# A minibinder for a Burkholderiaceae bacteriophage protein

The target was a bacteriophage protein from Burkholderiaceae, or possibly one domain of it.

Target sequence: MKAIVEQDLKEAAIAGTIKDFIIEEVEGGFILLTIFARSNVEHVLYTQRKRARTWVNVNSLLEFIVQYKPELPEVRVRLIRRSNN

Starting binder sequence: MKEMVEFSMKRDKKGKYYITATIYDKNGNKTEALKGFFNLTPKEAIKKLADLVNKYGNLPKVKLTLTKEIHPETGEEYDAIVVTAEEDNQ

The two are predicted to dock like this:
């Protein structure tokens, strides 16, 4: 899994190279995955403390991504349902 | 290993948004997929997406259905995605 920090996201937003955002449910909340142009590799947004930045509520995360790409072609939200393996 | 539910907002050729809901099995195969809530603005689509996630994000199992609803102001039919909990709760 590849990682980015918010500065990378800012630079990609300026360059217009952000292709997709994916919001993924994890323990304790939601993380942000970014896909850049000409790639399908998912990049997890990290904090400066080298761990995935996590939002408790999805509304806050949606507000966060709008500031980097206000006219999104697609936003996907992955919800992991709890079941027996 | 886990079943996944994915809600998305997508933009159509006219620049209007609609909502999709997809269920994937533990192998990553689509088992259900629906489109609904057509002709949304970006703001409406974001709100609808958040509402679905907040309402259904904690359910262990869900079922997707499509229904026709009537817009209260215009009287027009529209396609609504209805998410229901798997019944037989204990």
């Amino acid at each position: 899994m590849k990682a980015i920090v918010e500065q990378d996201l800012k630079e990609a937003a300026i360059a217009g190279t952000i292709k997709d955002f994916i919001i993924e449910e994890v323990e304790g909340g939601f993380i942000l995955l970014t896909i850049f142009a000409r790639s399908n590799v998912e990049h997890v947004l990290y904090t400066q403390r080298k761990r995935a930045r996590t939002w408790v509520n999805v509304n806050s995360l949606l507000e966060f991504i709008v500031q980097y790409k206000p006219e999104l072609p697609e936003v996907r939200v992955r919800l992991i349902r709890r079941s027996n393996n | 290993m886990k079943e996944m539910v994915e809600f998305s907002m997508k933009r159509d050729k006219k620049g209007k948004y609609y909502i999709t809901a997809t269920i994937y099995d533990k192998n990553g195969n689509k088992t259900e997929a629906l489109k609904g809530f057509f002709n949304l603005t970006p703001k409406e689509a974001i709100k609808k997406l958040a509402d679905l996630v907040n309402k259904y994000g904690n359910l262990p199992k869900v079922k997707l259905t499509l229904t026709k609803e009537i817009h209260p102001e215009t009287g027009e039919e529209y396609d609504a995605i209805v998410v229901t909990a798997e019944e037989d709760n204990q």

Every structure and outcome described here was computed, and none was measured.

## Strand 1 and helix 1

The first design made M4V, in the binder's first strand, and predicted affinity was essentially unchanged. The methionine had rested against target R78, whereas the shorter valine only grazed R78 and L79. Binder Y56 picked up a contact with target L79, which may have offset the loss. The starting design remained the current lead.

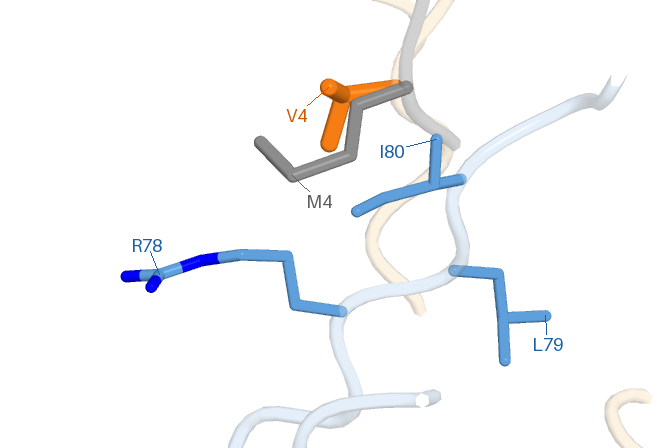
Binder mutation M4V near target R78, L79 and I80, with the old side chain in gray, the new one in orange and target residues in blue. These views use one predicted model apiece and draw its polar contacts as dashes; the text goes by what most predictions agree on, which may be fewer bonds.

A50V and N54E, both in the binder's first helix, together came out level with the current lead in the prediction. Valine sat against target V58 and N59, which alanine had hardly reached, but glutamate gave up the asparagine's hydrogen bond to N59. The changes may have cancelled, or neither may have mattered much. Neither was kept.

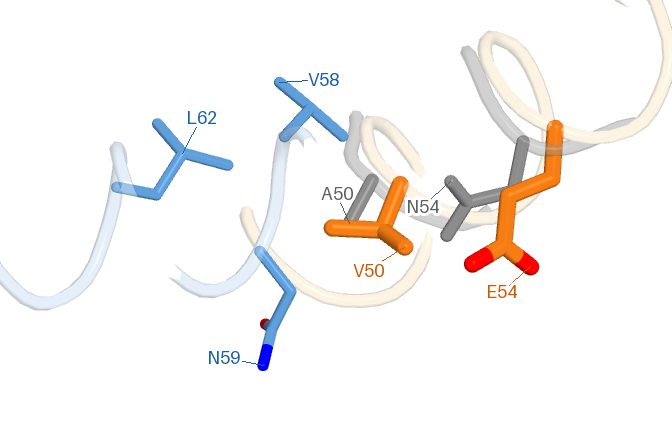
Binder mutations A50V and N54E, with target V58, N59 and L62.

Back on strand 1, E6D was predicted to impair binding. Binder E6 had lain along target R76 and formed a salt bridge with R78. Aspartate kept the charge but lost the bridge, and only brushed target R76 and V77. It is one methylene shorter, so reach seemed to matter here as well as charge.

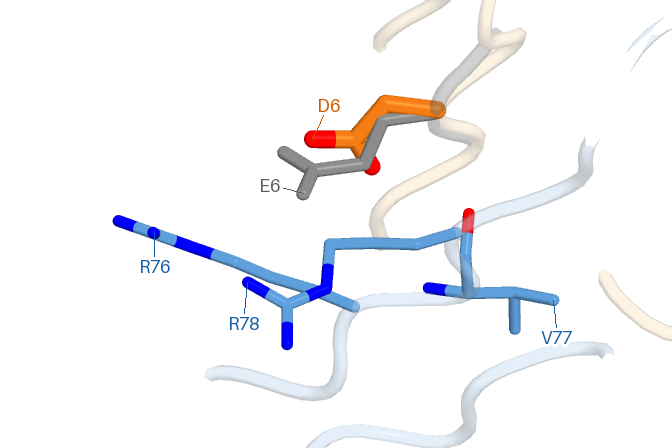
Binder mutation E6D, with target R76, V77 and R78.

The next design combined K2Y, in the binder's N-terminal loop, with L49Y in helix 1, and fell far behind in the prediction. No reliable bound arrangement emerged. Binder K2 had made only glancing contact with target R81, while L49 had nestled against target V75 and V77. Crowding by a tyrosine at 49 was the likelier cause, though the mutations were not separated.

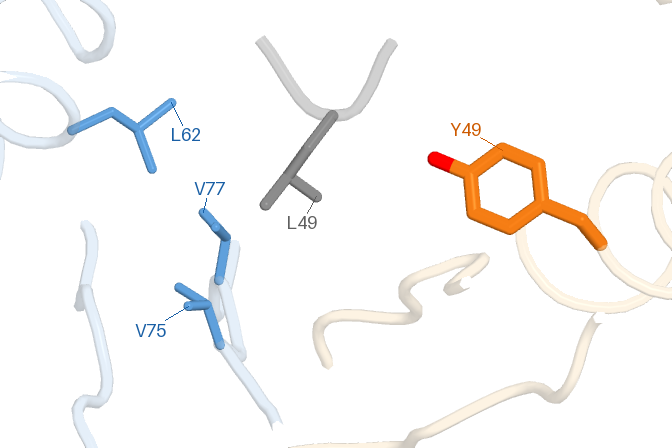
Binder mutation L49Y, with the variant laid onto the earlier design's pose beside target L62, V75 and V77.

K10Y, on strand 1, made little difference to predicted binding and was not carried forward. Tyrosine still lay against target E74 but could not form the lysine's salt bridge with it. Meanwhile binder R11 gained a hydrogen bond to the backbone of target E71. The salt bridge appeared replaceable.

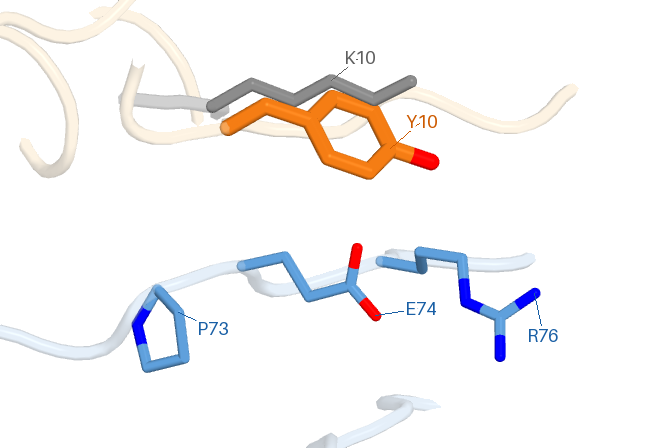
Binder mutation K10Y, with target P73, E74 and R76.

With K10E and N54R together, predicted affinity fell sharply. Glutamate at binder position 10 put a negative charge next to target E74, turning an attraction into a probable repulsion. Arginine at 54 lost the hydrogen bond to target N59 and scarcely met that residue. Since both bonds had been lost in earlier designs at little cost, the like charges were the main suspect, although the arginine could have contributed.

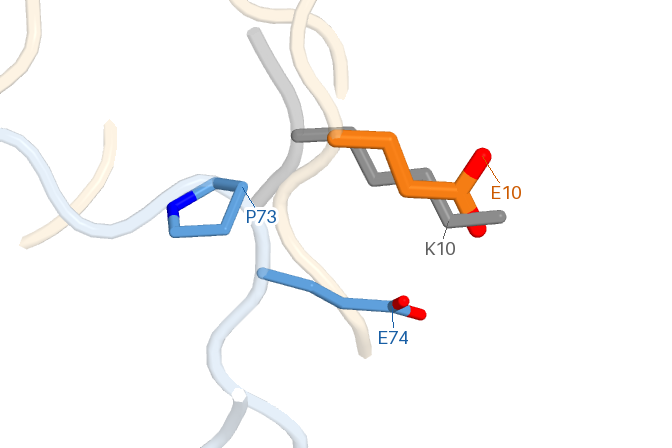
Binder mutation K10E, with target P73 and E74.

The neighboring strand mutations E6L and F7I were strongly disfavored by the calculation, which found no trustworthy pose. Leucine could not replace the salt bridge from binder E6 to target R78. Binder F7 had paired its backbone with target V77 and laid its ring on L79, a surface that the smaller, branched isoleucine might cover less well. Either mutation, or both, could have been responsible.

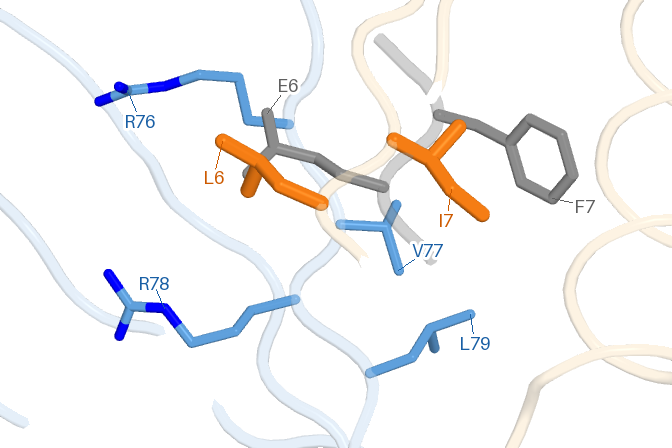
Binder mutations F7I and E6L, with target R76, V77, R78 and L79.

On its own, L49R in helix 1 was predicted to impair binding severely, and the complex again could not be modelled with confidence. Arginine brought a long, charged side chain to the spot where leucine had met target V75 and V77. Taken with the tyrosine design, this suggested that the patch suited a compact, nonpolar residue and had little tolerance for larger, more polar ones.

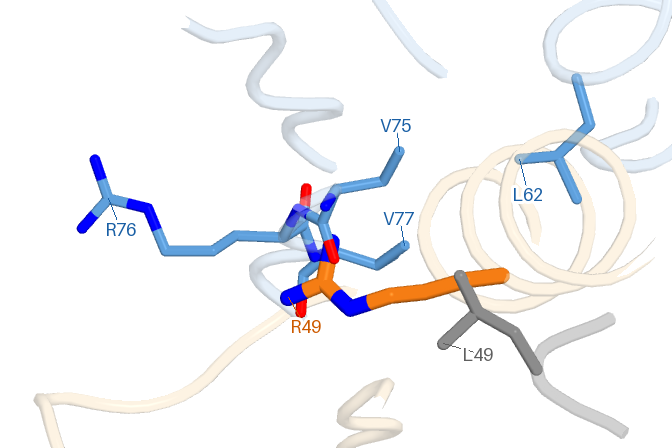
Binder mutation L49R, with the variant laid onto the earlier design's pose beside target L62, V75, R76 and V77.

## Helix 1 and the target's loop

P42Q and I46L, both in helix 1, came out ahead in the prediction. Binder P42 had made no consistent contact, but glutamine hydrogen-bonded to the backbone of target P70 and L72. A side-chain amide suits a loop, where backbone groups are often left unpaired. At binder position 46, the isoleucine's packing on target L62 gave way to light contact with L62, V66 and L72. The contacts pointed to the glutamine, though this design did not isolate it. Both mutations entered the new current lead.

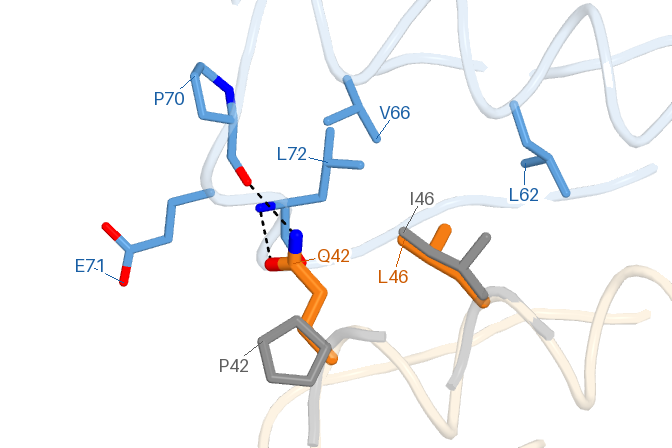
Binder mutations I46L and P42Q, with target L62, V66, P70, E71 and L72.

## Strands 1 and 2

M4L left predicted affinity about where it was. Leucine kept the methionine's contact with target R78 and also reached L79. As with valine, the exact shape of the aliphatic side chain at binder position 4 seemed to count for little, and the methionine stayed.

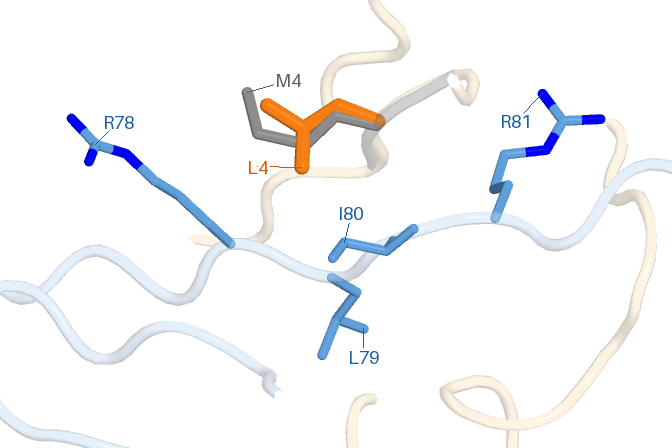
Binder mutation M4L, with target R78, L79, I80 and R81.

A design with K10L in strand 1 and I23L in strand 2 was predicted to bind more tightly. Binder L10 lay against target E74 without a salt bridge, much as tyrosine had. Binder L23 met target R81, whose long side chain offers nonpolar surface, where isoleucine had made no lasting contact. Binder V53 and Y56 also settled onto target L79, and Y56 hydrogen-bonded to the backbone of target I80. The gain may have come from this closer fit, but it could not be assigned to one mutation. This design became the current lead.

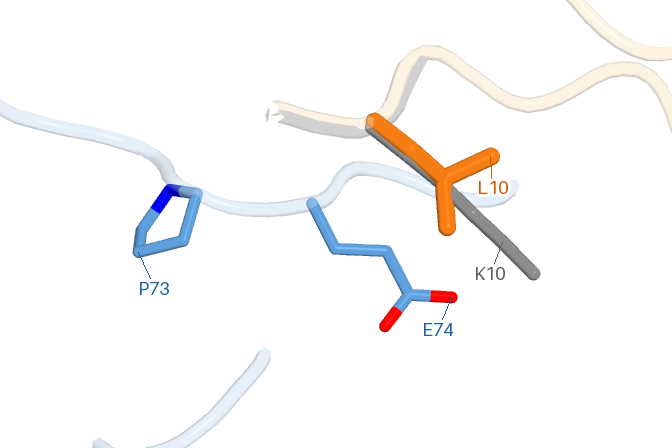
Binder mutation K10L, with target P73 and E74.

Predicted affinity dropped steeply when M4Y and M9Y placed tyrosines in strand 1. Binder Y4 still touched target R78, and Y9 kept the backbone pairing and packing with target V75 while adding contact with E74. However, binder L49 lost target V75, Q42 lost its bond to target L72, and V5 moved from target R81 to L79. Binder L46 gained packing on target L62 and V66. The ring at 9 may have displaced the helix, although Y4 could not be excluded as a cause.

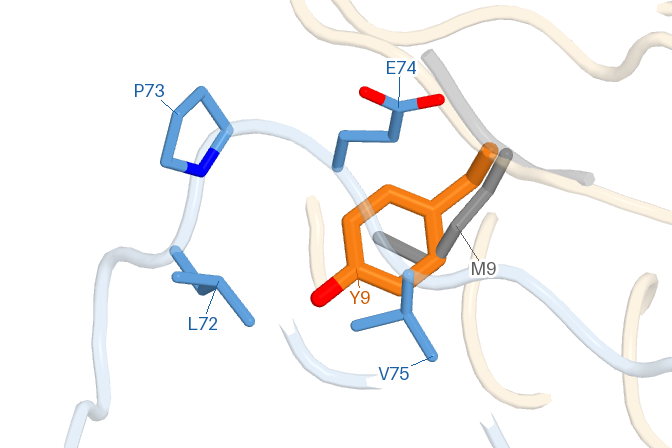
Binder mutation M9Y, with target L72, P73, E74 and V75.

## Strand 4 and the target's C-terminal tail

V62P, in the binder's fourth strand, was favored by the calculation and became the current lead. Proline lay against target R82, as valine had. Elsewhere, binder K2 gained contact with target I80, while binder Y56 lost its hydrogen bond to the I80 backbone. These shifts did not clearly explain the gain. Proline restricts the backbone and may have held this region in a useful shape.

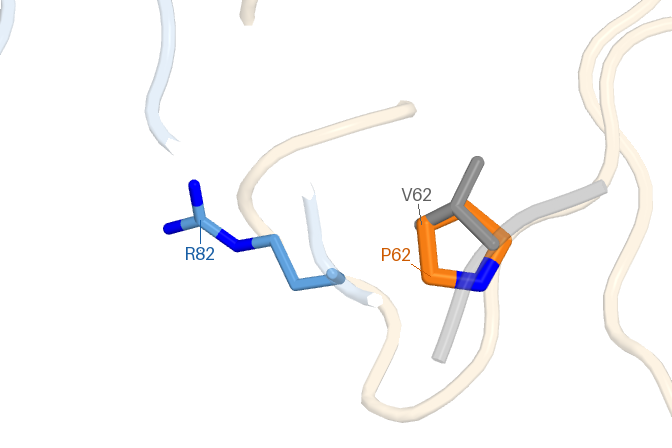
Binder mutation V62P, with target R82.

With P62L at the same position, the binder was predicted to bind more weakly. Leucine met target R81 instead of R82. Binder V53 and Y56 both came off target L79, although V5 gained contact there, and Y56 lost a hydrogen bond to the backbone of target R82. Proline had now done better than both aliphatic alternatives, consistent with a role for its compact, rigid ring, and it was retained.

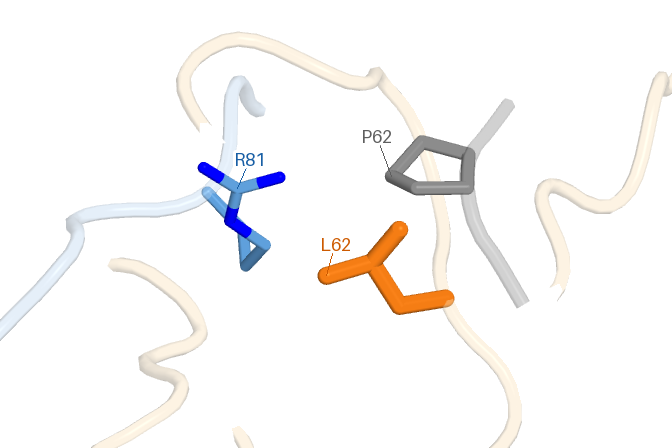
Binder mutation P62L, with the old binder laid onto the new pose beside target R81.

## The end of strand 1 and the face of helix 1

R11K in strand 1, combined with N54E in helix 1, was neither favored nor disfavored by the calculation. Lysine preserved the arginine's salt bridge to target E71, along with its packing and backbone pairing with P73, so either basic residue seemed adequate. Binder E54 again lacked a stable contact, while binder T31 gained a hydrogen bond to target R81. The current lead stood.

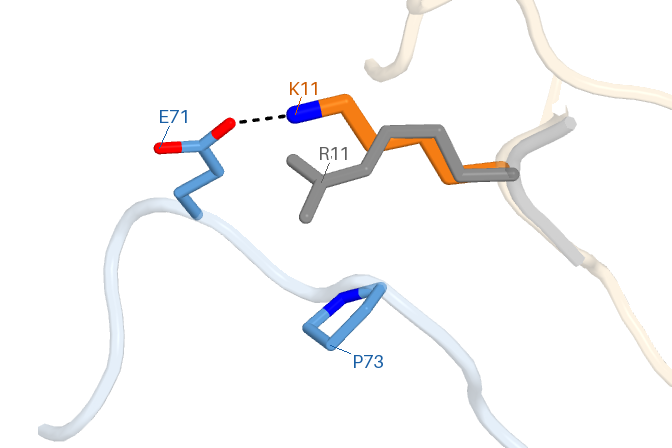
Binder mutation R11K, with target E71 and P73.

Pairing N54E with the reversion Q42P put the design behind in the prediction. Binder P42 could not make the glutamine's hydrogen bonds to the backbone of target P70 and L72. This time binder E54 kept the bond to target N59. Because N54E had appeared in two neutral designs, losing the glutamine was the more plausible cause, in keeping with the earlier gain when it was introduced.

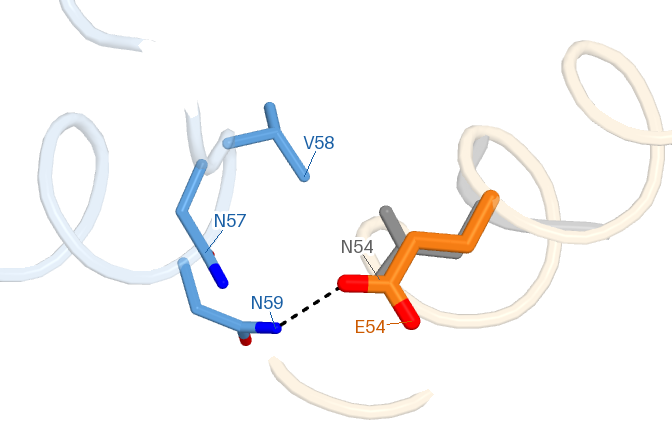
Binder mutation N54E, with target N57, V58 and N59.

M4A in strand 1 and L46M in helix 1 produced no clear change in predicted affinity. Alanine gave up the packing on target R78 and L79, while the flexible methionine at binder position 46 fitted more closely against target L62 and V66. Binder K2 lost contact with target I80, and binder R11 its packing on target E71. Gains and losses may have balanced, and neither mutation was adopted.

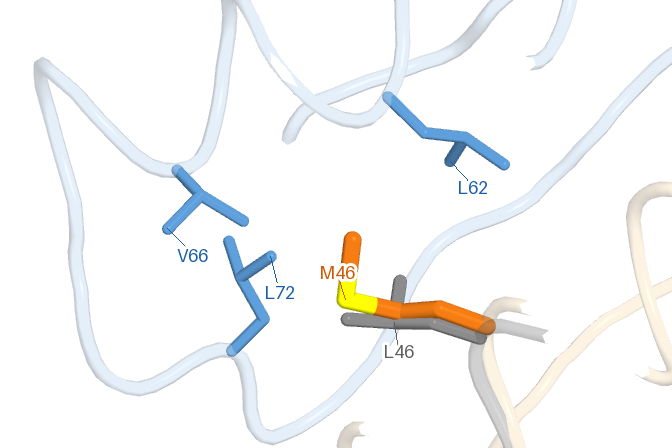
Binder mutation L46M, with target L62, V66 and L72.

## The whole interface

The best design overall carried K10L, I23L, P42Q, I46L and V62P. It came out far ahead of the starting binder in the prediction, with a confidently modelled interface.

Final binder sequence: MKEMVEFSMLRDKKGKYYITATLYDKNGNKTEALKGFFNLTQKEALKKLADLVNKYGNLPKPKLTLTKEIHPETGEEYDAIVVTAEEDNQ

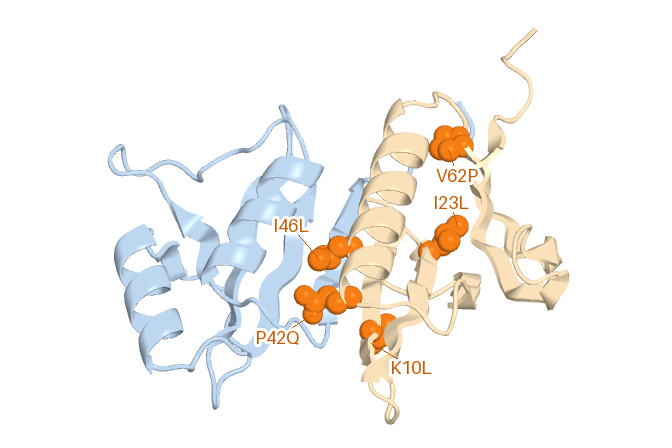
The final complex, with the target in pale blue, the binder in pale orange and the side chains that differ from the start as orange spheres.

The predictions favored a binder that paired a strand with the target's backbone, through binder residues 3, 5, 7, 9 and 11 opposite target R81, L79, V77, V75 and P73. Nonpolar side chains covered the adjoining surface: binder F7, M9, L49 and V53 on target V75, V77 and L79, with V53 also reaching target F30 and V58.

Around this core, the calculation favored an acid long enough to reach target R78 at binder position 6, and a glutamine at 42 to bond with the target's loop backbone. Either basic residue served at 11, opposite target E71. Near the target's tail, the preferred binder had proline at 62, with L23 and Y56 alongside. Position 10 accepted lysine, tyrosine or leucine, and positions 4, 46 and 54 appeared fairly forgiving.

The predictions argued against shortening the acid at binder position 6, placing arginine at 49, or replacing the proline at 62 with leucine. Less certainly, because they were seen only in combination, they argued against a negative charge beside target E74, tyrosine at binder position 9 or 49, and changing E6 and F7 together.